A nanobody against an ArsR family regulator

The nanobody covers a mixed surface on an ArsR family transcriptional regulator from Thiomicrospira. The patch takes in the end of a helix, the proline-containing loop that follows it, parts of nearby strands, and helices toward the C-terminus. All structures and effects on binding described here are presumably sensible guesses by a structure prediction model, and none has been measured.

Target sequence: MTNFWHSLPLDQLAAHGKVISDPVRLRLLTLLASQPSLCVCELVSATALGQSLISRHLAYLKRHGWVDAQRQGAWMHYQLITPLPLPIEPWLQAWQTHPDFVADFARLSAPTC

Starting nanobody: QVQLQESGGGLVQAGGSLTLSCAVSGLTSDRYVVGWFRQAPGKEREFVAAITINTGFTYYTDSVKGRFTISRDNAKNTVFLQMNSLKPEDTAVYYCAAEEGTSRSRWGHFGGNAYWGQGTQVTVSS

This is the structural model for those sequences.
């Protein structure tokens, strides 16, 4: 595996660190890692947060190269871009046992999108 | 069309190890979950482990945690189940399954649109 982040300017590396320094974005990243893709409505339902807040964080993640959006039928679905800009996949795997993510995942049910 | 072929089953002594392989063809994207299920005679098919093709995210049923490892080699379109510290109760036909990412069922609950292999027998003797 090639670690492309070796060639990133320090400012860009620090900007990726800021991406993961927000609790809402950690929850979104963990949810998105645990599923092949999720739409906005599923992320809203799982987190029990407002749609405008979730959409703003998804736009932030997309702008920084962490997620992409694709149309699947009538709906836009988000997925992680792999490899991630920082190699935190093992952390996301480990964090899924955190009580807040367990609660998020419990609210994630059969697809509605 | 998605097709799945299991291999690597056989007879092994308790405490031994075995690696199952699932050759996967016909995936239309990296948006699949591939999983292993098993069915012992007279019992319902049960979930064992799953992996997301795009992120490599894994999940295990409690009875195999720490003993089994699921992995993937996307270049070879193959998913593996490394089974260590095998017990007689692990004896079953093991099935590989794949489901496209539009299904967001909880782990272990593949939907009716899942693709299934024919199975491979694993027998663990005492």
């Amino acid at each position: 595996m090639t670690n492309f982040w070796h060639s990133l300017p320090l400012d860009q590396l620090a900007a990726h660190g800021k991406v993961i320094s927000d609790p809402v974005r950690l929850r979104l990243l963990t949810l998105l890692a645990s599923q092949p893709s999720l739409c906005v409505c599923e992320l809203v339902s799982a987190t029990a947060l407002g749609q405008s807040l979730i959409s703003r964080h998804l736009a932030y993640l997309k702008r920084h190269g962490w997620v992409d959006a694709q149309r699947q039928g009538a709906w836009m679905h988000y997925q992680l871009i792999t490899p991630l800009p920082l190699p935190i996949e093992p952390w996301l795997q480990a964090w899924q046992t955190h009580p807040d993510f367990v609660a998020d995942f419990a609210r994630l049910s059969a697809p509605t999108c | 069309q998605v097709q799945l072929q299991e291999s690597g089953g056989g007879l092994v002594q308790a405490g031994g190890s075995l690696t199952l392989s699932c050759a996967v063809s016909g995936l239309t994207s990296d948006r699949y979950v591939v999983g292993w299920f098993r069915q012992a005679p007279g019992k319902e098919r049960e979930f064992v482990a799953a992996i997301t093709i795009n992120t490599g995210f894994t999940y295990y049923t409690d009875s195999v945690k720490g003993r089994f490892t699921i992995s993937r080699d996307n270049a070879k379109n193959t998913v593996f189940l490394q089974m260590n510290s095998l017990k007689p109760e692990d004896t079953a036909v093991y099935y590989c399954a794949a489901e496209e990412g539009t299904s967001r069922s909880r782990w272990g609950h593949f939907g009716g649109n899942a693709y299934w292999g024919q199975g491979t027998q694993v027998t663990v003797s005492s």

Residues are numbered sequentially along each chain, without an antibody numbering scheme. At the start, the binder's CDR1 loop reaches the target's Pro36, Gln70 and Gln79. CDR2 lies against Ala33, Ser34, Leu92, Gln93 and Gln96, while CDR3 meets Glu42, Phe105 and Pro111. Each design makes one substitution in the running best, initially this starting sequence, and is compared with it.

The first substitution is V33T in CDR1, where the binder's Val33 packs against the target's Pro36. It is predicted to be harmless, with no clear gain, so the running best stays. Threonine has nearly the shape of valine, with a hydroxyl in place of one methyl group, and it only grazes Pro36. The lost packing seems to matter little here.

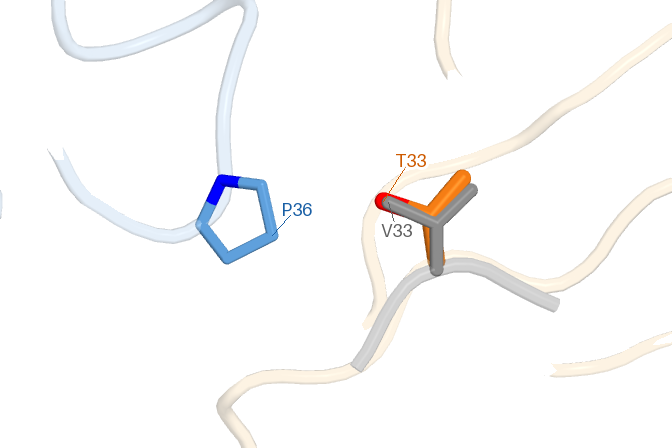
V33T beside the target's Pro36, with the old side chain in gray, the new one in orange and target residues in blue. Here and below, any dashes link polar atoms that lie close in one sampled model; the text goes by what most predictions agree on, which may be fewer bonds.

W107Q replaces a CDR3 tryptophan that rests on the target's Phe105. The calculation favors this design, and it becomes the running best. Gln107 lies against the target's Ser109 instead. Elsewhere, the binder's Thr52 gains a hydrogen bond to the Ser34 backbone, Thr52 and Asn54 both settle onto Pro36, and Arg31 stops packing on Gln79. Removing the bulky ring may let the nanobody seat its CDR2 more closely.

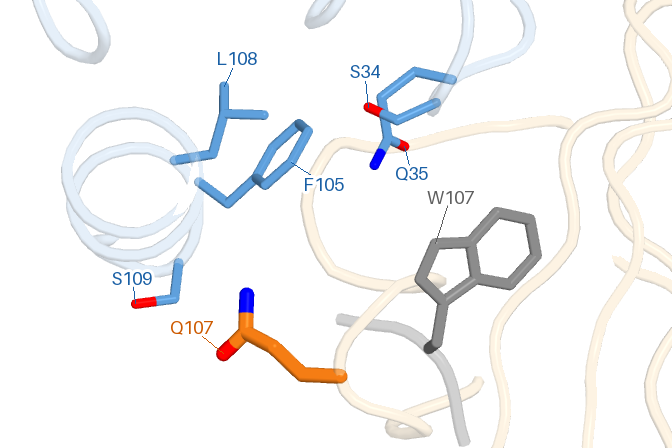
W107Q with the target's Phe105, Leu108 and Ser109.

Also in CDR3, S103Y puts a large aromatic side chain where a serine touches the target's Leu108. This is predicted to be harmful, and it is dropped. The model cannot place the variant with confidence, so there are no new contacts to read. One possibility is that the site has too little room for a ring.

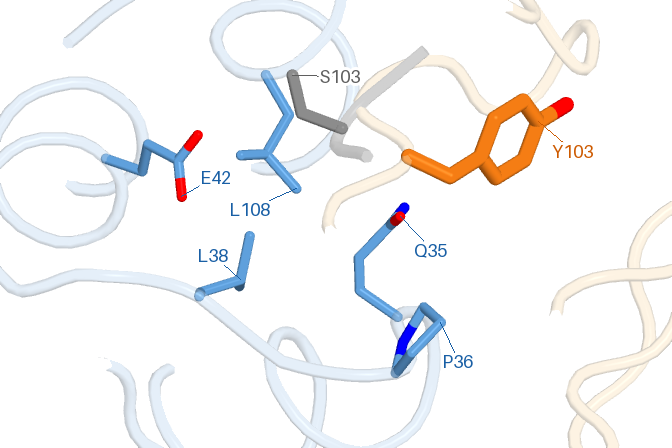
S103Y near the target's Gln35, Leu38, Glu42 and Leu108.

Phe57, in the binder's CDR2, nestles among the target's Ala33, Ser34, Leu92, Gln93 and Gln96, and F57Y adds a hydroxyl to its ring. By the model, the design is much less likely to bind. No reliable pose emerges. A snug site could explain this, since a buried hydroxyl needs both extra space and a hydrogen-bonding partner.

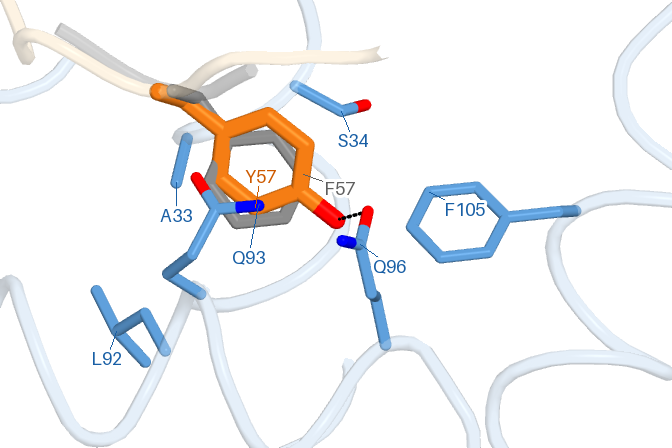
F57Y among the target's Ala33, Ser34, Leu92, Gln93 and Gln96.

Y32G removes the side chain of a CDR1 tyrosine that only brushes the target's Pro36. The calculation strongly disfavors it, and the binder's position becomes uncertain. So light a contact does not explain the loss. The tyrosine may instead support the nanobody's own loops.

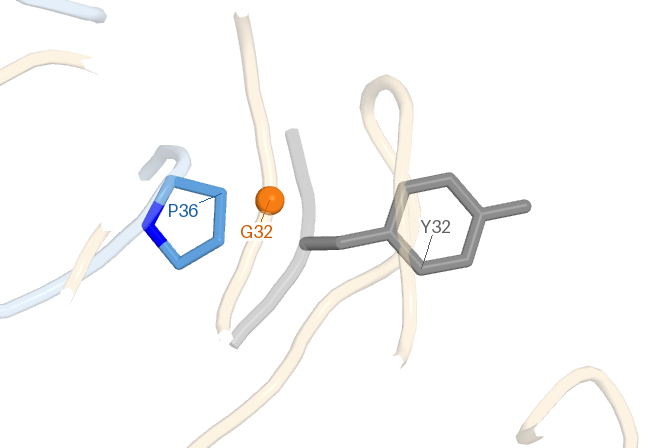
Y32G beside the target's Pro36.

The binder's Thr52 hydrogen-bonds to the backbone of the target's Ser34 and packs against Gln35 and Pro36. T52K exchanges it for a long, positively charged lysine. The change is predicted to be very harmful, and it yields no trustworthy complex. Lysine probably cannot reproduce the short reach of a hydroxyl held so close to the target's main chain.

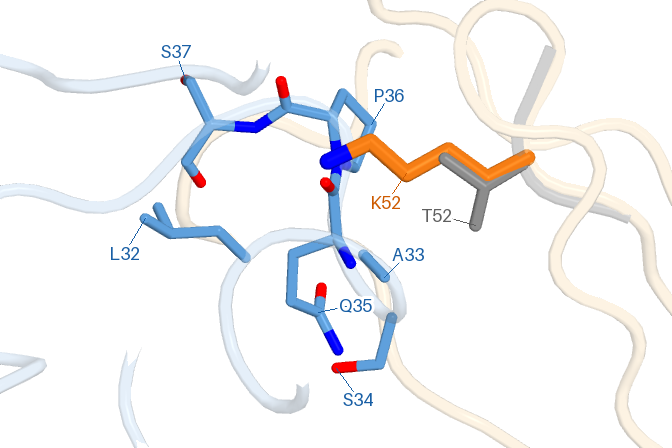
T52K, laid onto the earlier design's pose, with the target's Ser34, Gln35 and Pro36.

T52D tries a short, negatively charged side chain against the same stretch, Ser34 to Pro36. This design too is far less likely to bind, by the model, and has no dependable pose. Length alone therefore seems not to be the problem. Aspartate normally cannot donate a hydrogen bond to a backbone carbonyl, and its charge is costly to bury.

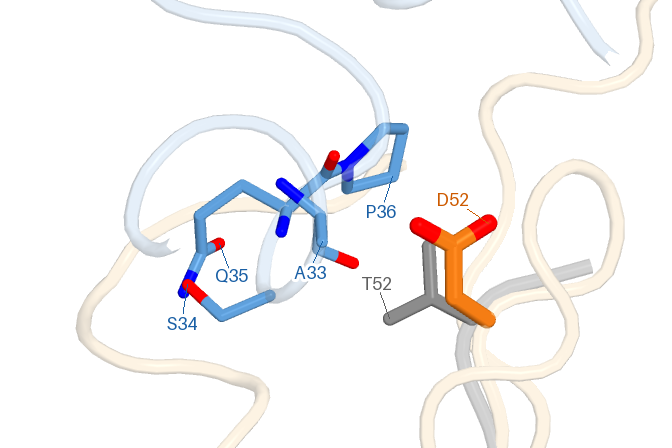
T52D, laid onto the earlier design's pose, with the target's Ala33, Ser34, Gln35 and Pro36.

With T52R, the threonine that bonds to the Ser34 backbone gives way to arginine, a versatile hydrogen-bond donor. It is heavily disfavored by the calculation, which again settles on no clear arrangement. Taken together, these substitutions suggest a tight site that suits a small, neutral side chain and accepts neither charge.

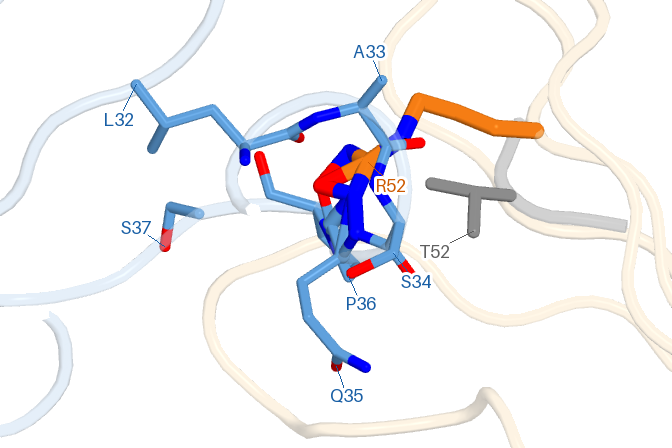
T52R against the target's segment from Leu32 to Ser37.

G101Y introduces a ring at a CDR3 glycine that makes only glancing contact with the target's Pro36. The predicted harm is large, and the model cannot dock the variant convincingly. Glycine may be needed because it takes so little space, or because it allows backbone angles that other residues resist.

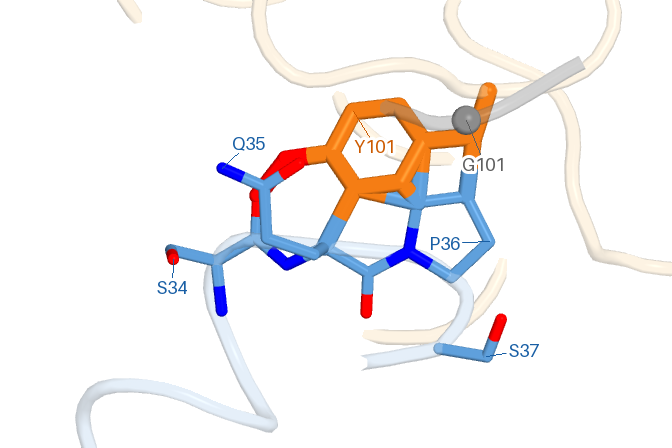
G101Y near the target's Ser34, Gln35, Pro36 and Ser37.

F57H places a smaller, polar ring where the binder's phenylalanine packs between the target's Ala33 and Ser34 on one side and Leu92, Gln93 and Gln96 on the other. The model finds this design much less likely to bind and offers no firm pose. As with tyrosine, being aromatic is not enough, which suggests that the site prefers a wholly nonpolar ring.

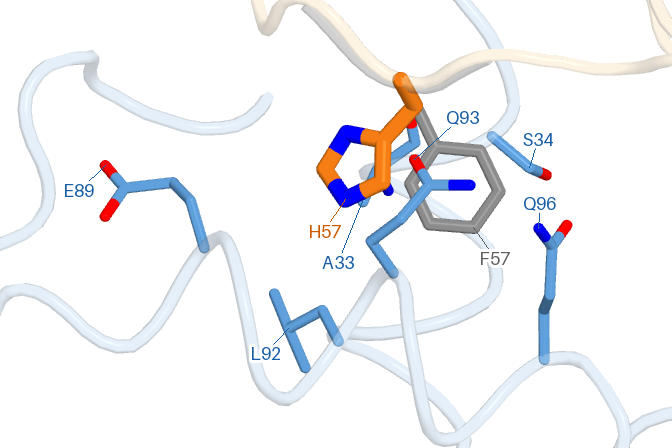
F57H, laid onto the earlier design's pose, with the target's Ala33, Ser34, Leu92, Gln93 and Gln96.

In CDR3, Thr102 lightly touches the target's Gln35, and T102V swaps its hydroxyl for a methyl group. This is predicted to be very helpful, and the running best now carries both W107Q and T102V. Val102 packs against the target's Leu38, Glu42 and Leu108. A nonpolar side chain plausibly sits more comfortably beside the leucines, although a small shift of the whole loop could also contribute.

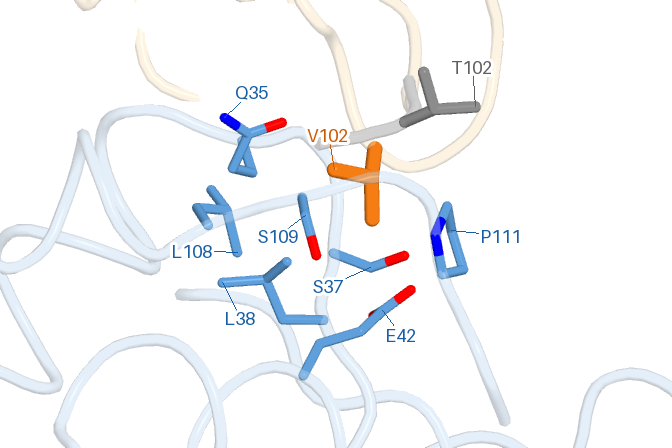
T102V with the target's Gln35, Leu38, Glu42 and Leu108.

The binder's Thr58 uses its backbone to hydrogen-bond with the target's Gln93 and Gln96, and its side chain also bonds to Gln93. T58S trims away its methyl group. The calculation neither favors nor disfavors the change, and the threonine stays. Serine keeps all these bonds, so the main chain and hydroxyl appear to do the work.

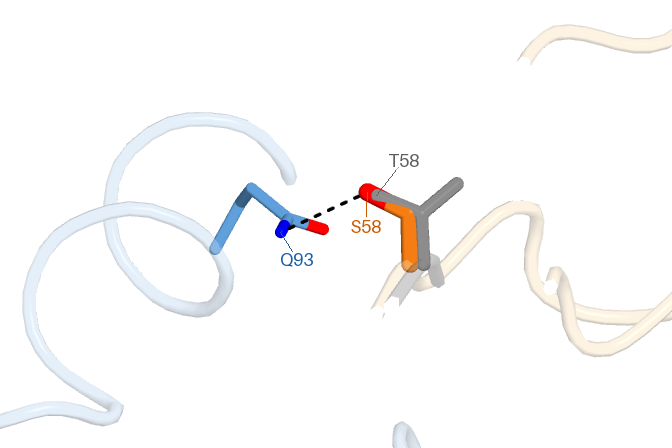
T58S beside the target's Gln93.

V33T is now tried in the running best with its altered CDR3, where the binder's Val33 still packs against the target's Pro36. This time the design is more likely to bind, by the model, and the substitution is carried forward. Thr33 once more only skims Pro36, so the contacts do not account for the gain. The effect of a substitution can evidently depend on the sequence around it.

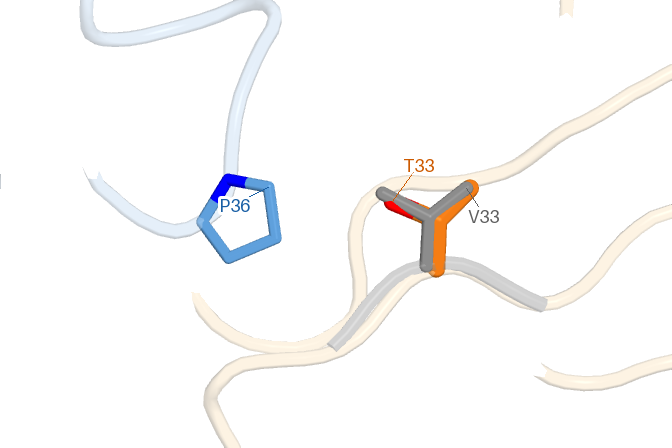
V33T in the later background, beside the target's Pro36.

F57I offers a branched aliphatic side chain in place of the ring that contacts the target's Ala33, Ser34, Leu92, Gln93 and Gln96. It is strongly disfavored by the calculation, and no convincing complex forms. Isoleucine is hydrophobic but lacks the flat face and reach of phenylalanine. Alongside the tyrosine and histidine results, this points to a need for both the shape and the nonpolar character of the original ring.

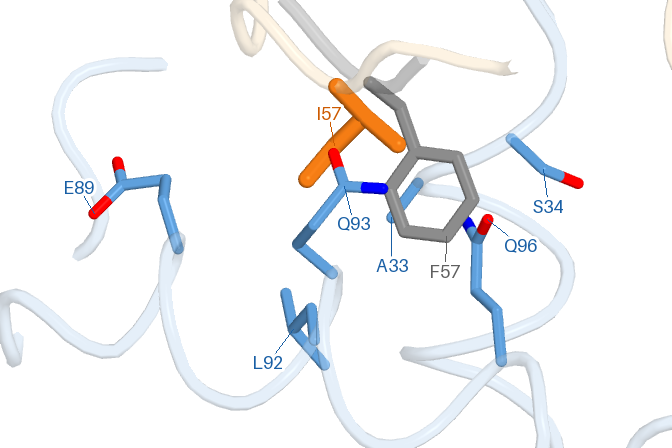
F57I among the target's Ala33, Ser34, Leu92, Gln93 and Gln96.

In the current running best, the binder's Val102 makes only faint contact with the target's Gln35, Ser37, Leu38 and Glu42. V102Y greatly enlarges it. The substitution is predicted to be harmless but no better, and valine is kept. Tyr102 packs against Gln35, Leu38 and the stretch from Leu108 to Pro111, and hydrogen-bonds to the backbone of Leu108 and Ser109. The binder's Arg31 also gains contact with Pro36, but Thr52 loses its packing on Ser34 and Gln107 leaves Ser109. These gains and losses may cancel.

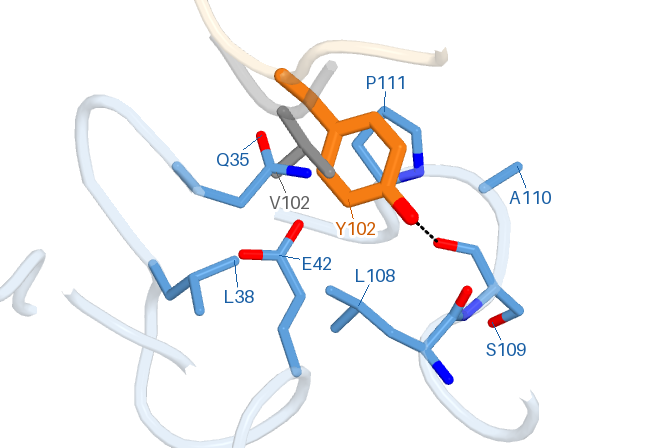
V102Y with the target's Gln35, Leu38 and Leu108 to Pro111.

Y32E puts an acidic side chain at the CDR1 tyrosine that grazes the target's Pro36. By the model, binding becomes far less likely. Glu32 touches Pro36 just as lightly, so the interface contacts give no explanation. Since glycine also fares badly here, the likelier role of the ring is to hold the binder's loops in shape.

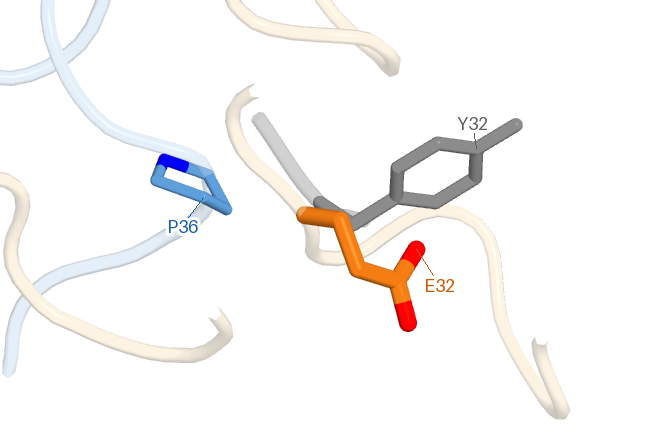
Y32E beside the target's Pro36.

V102T restores the original threonine where valine lightly meets the target's Gln35, Ser37, Leu38 and Glu42. The reversal is predicted to be harmless, and the running best is unchanged. Thr102 now hydrogen-bonds to Glu42 and packs against Pro111. The large earlier gain from valine thus cannot reflect a strict need for a nonpolar side chain. With Thr33 present, the position seems able to use either polar or nonpolar contacts.

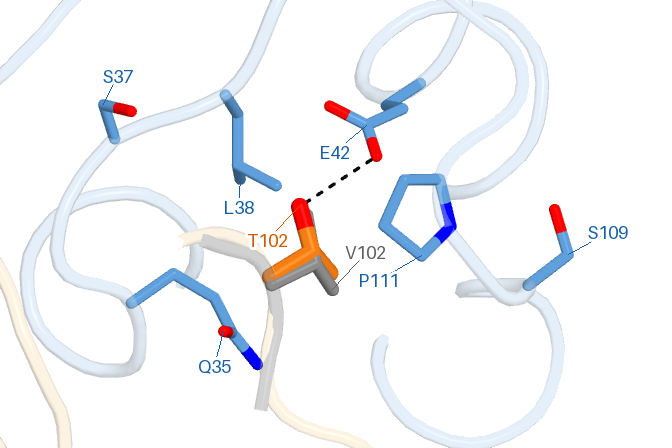
V102T with the target's Leu38, Glu42 and Pro111.

The binder's Arg106, in CDR3, hydrogen-bonds to the target's Gln96 and lies against Phe105. R106S shortens it to serine. The calculation disfavors this by a wide margin. Ser106 bonds to Gln35 instead, the binder's Arg104 forms a salt bridge with Glu42 and packs on Leu108, and Gln107 bonds to the Phe105 backbone. Meanwhile, Asn54 loses its packing on Pro36 and Gln107 its packing on Ser109. The new contacts apparently cannot replace an arginine long enough to reach both Gln96 and Phe105.

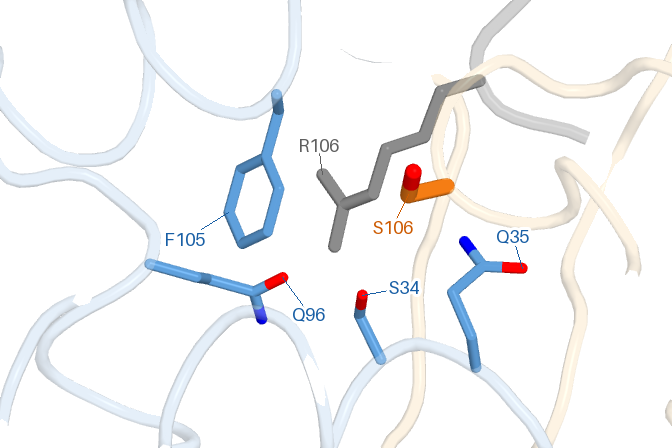
R106S with the target's Gln35, Gln96 and Phe105.

Asn54, in the binder's CDR2, packs against the target's Pro36 and hydrogen-bonds to its backbone, while its own backbone bonds to Thr82. N54F replaces the amide with a phenyl ring. This is predicted to be very harmful, and the pose is left unresolved. Phenylalanine cannot make the side-chain hydrogen bond and may be too bulky for the space between Pro36 and Thr82.

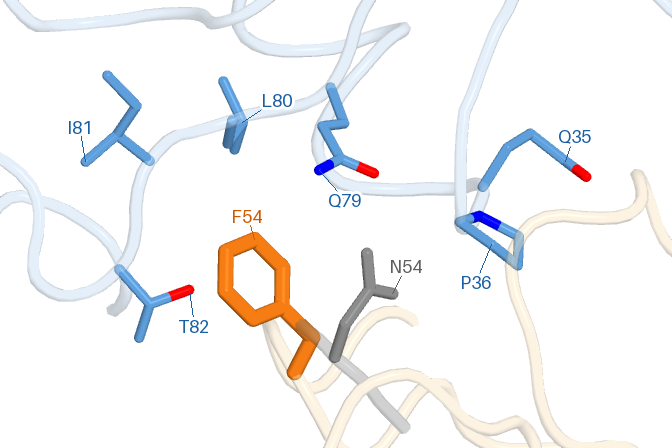
N54F near the target's Pro36, Gln79 and Thr82.

The best design overall carries V33T, T102V and W107Q. By the model, it is far more likely to bind than the starting nanobody, and its interface is predicted with confidence.

Final nanobody: QVQLQESGGGLVQAGGSLTLSCAVSGLTSDRYTVGWFRQAPGKEREFVAAITINTGFTYYTDSVKGRFTISRDNAKNTVFLQMNSLKPEDTAVYYCAAEEGVSRSRQGHFGGNAYWGQGTQVTVSS

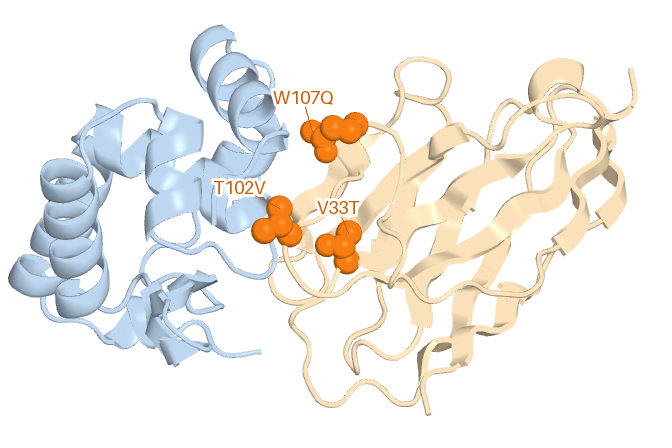
The whole final complex, with the target in pale blue, the binder in pale orange and the side chains that differ from the start as orange spheres.

The predictions favor a binder whose CDR2 fits closely against the target from Ala33 to Pro36. Small, neutral, polar side chains suit this stretch, with Thr52, Asn54 and Thr55 bonding to the backbone of Ser34, Pro36 and Ala33, respectively. Position 57 needs the flat, nonpolar ring of phenylalanine, set between that stretch and the helix bearing Leu92, Gln93 and Gln96. At position 58, threonine or serine serves to bond with Gln93.

Around this core, the calculation favors the long Arg106 reaching the target's Gln96 and Phe105, and glutamine over tryptophan at binder position 107. Ser103 bonds to the target's Gln35 through its backbone, and Arg31 to Gln70. Threonine at binder position 33 is favored once the CDR3 substitutions are in place, and position 102 then accepts valine, threonine or tyrosine. The changes to avoid, by these predictions, are charge at position 52, large rings at 54, 101 or 103, a short side chain at 106, and the loss of Phe57 or Tyr32, even though that tyrosine hardly meets the target.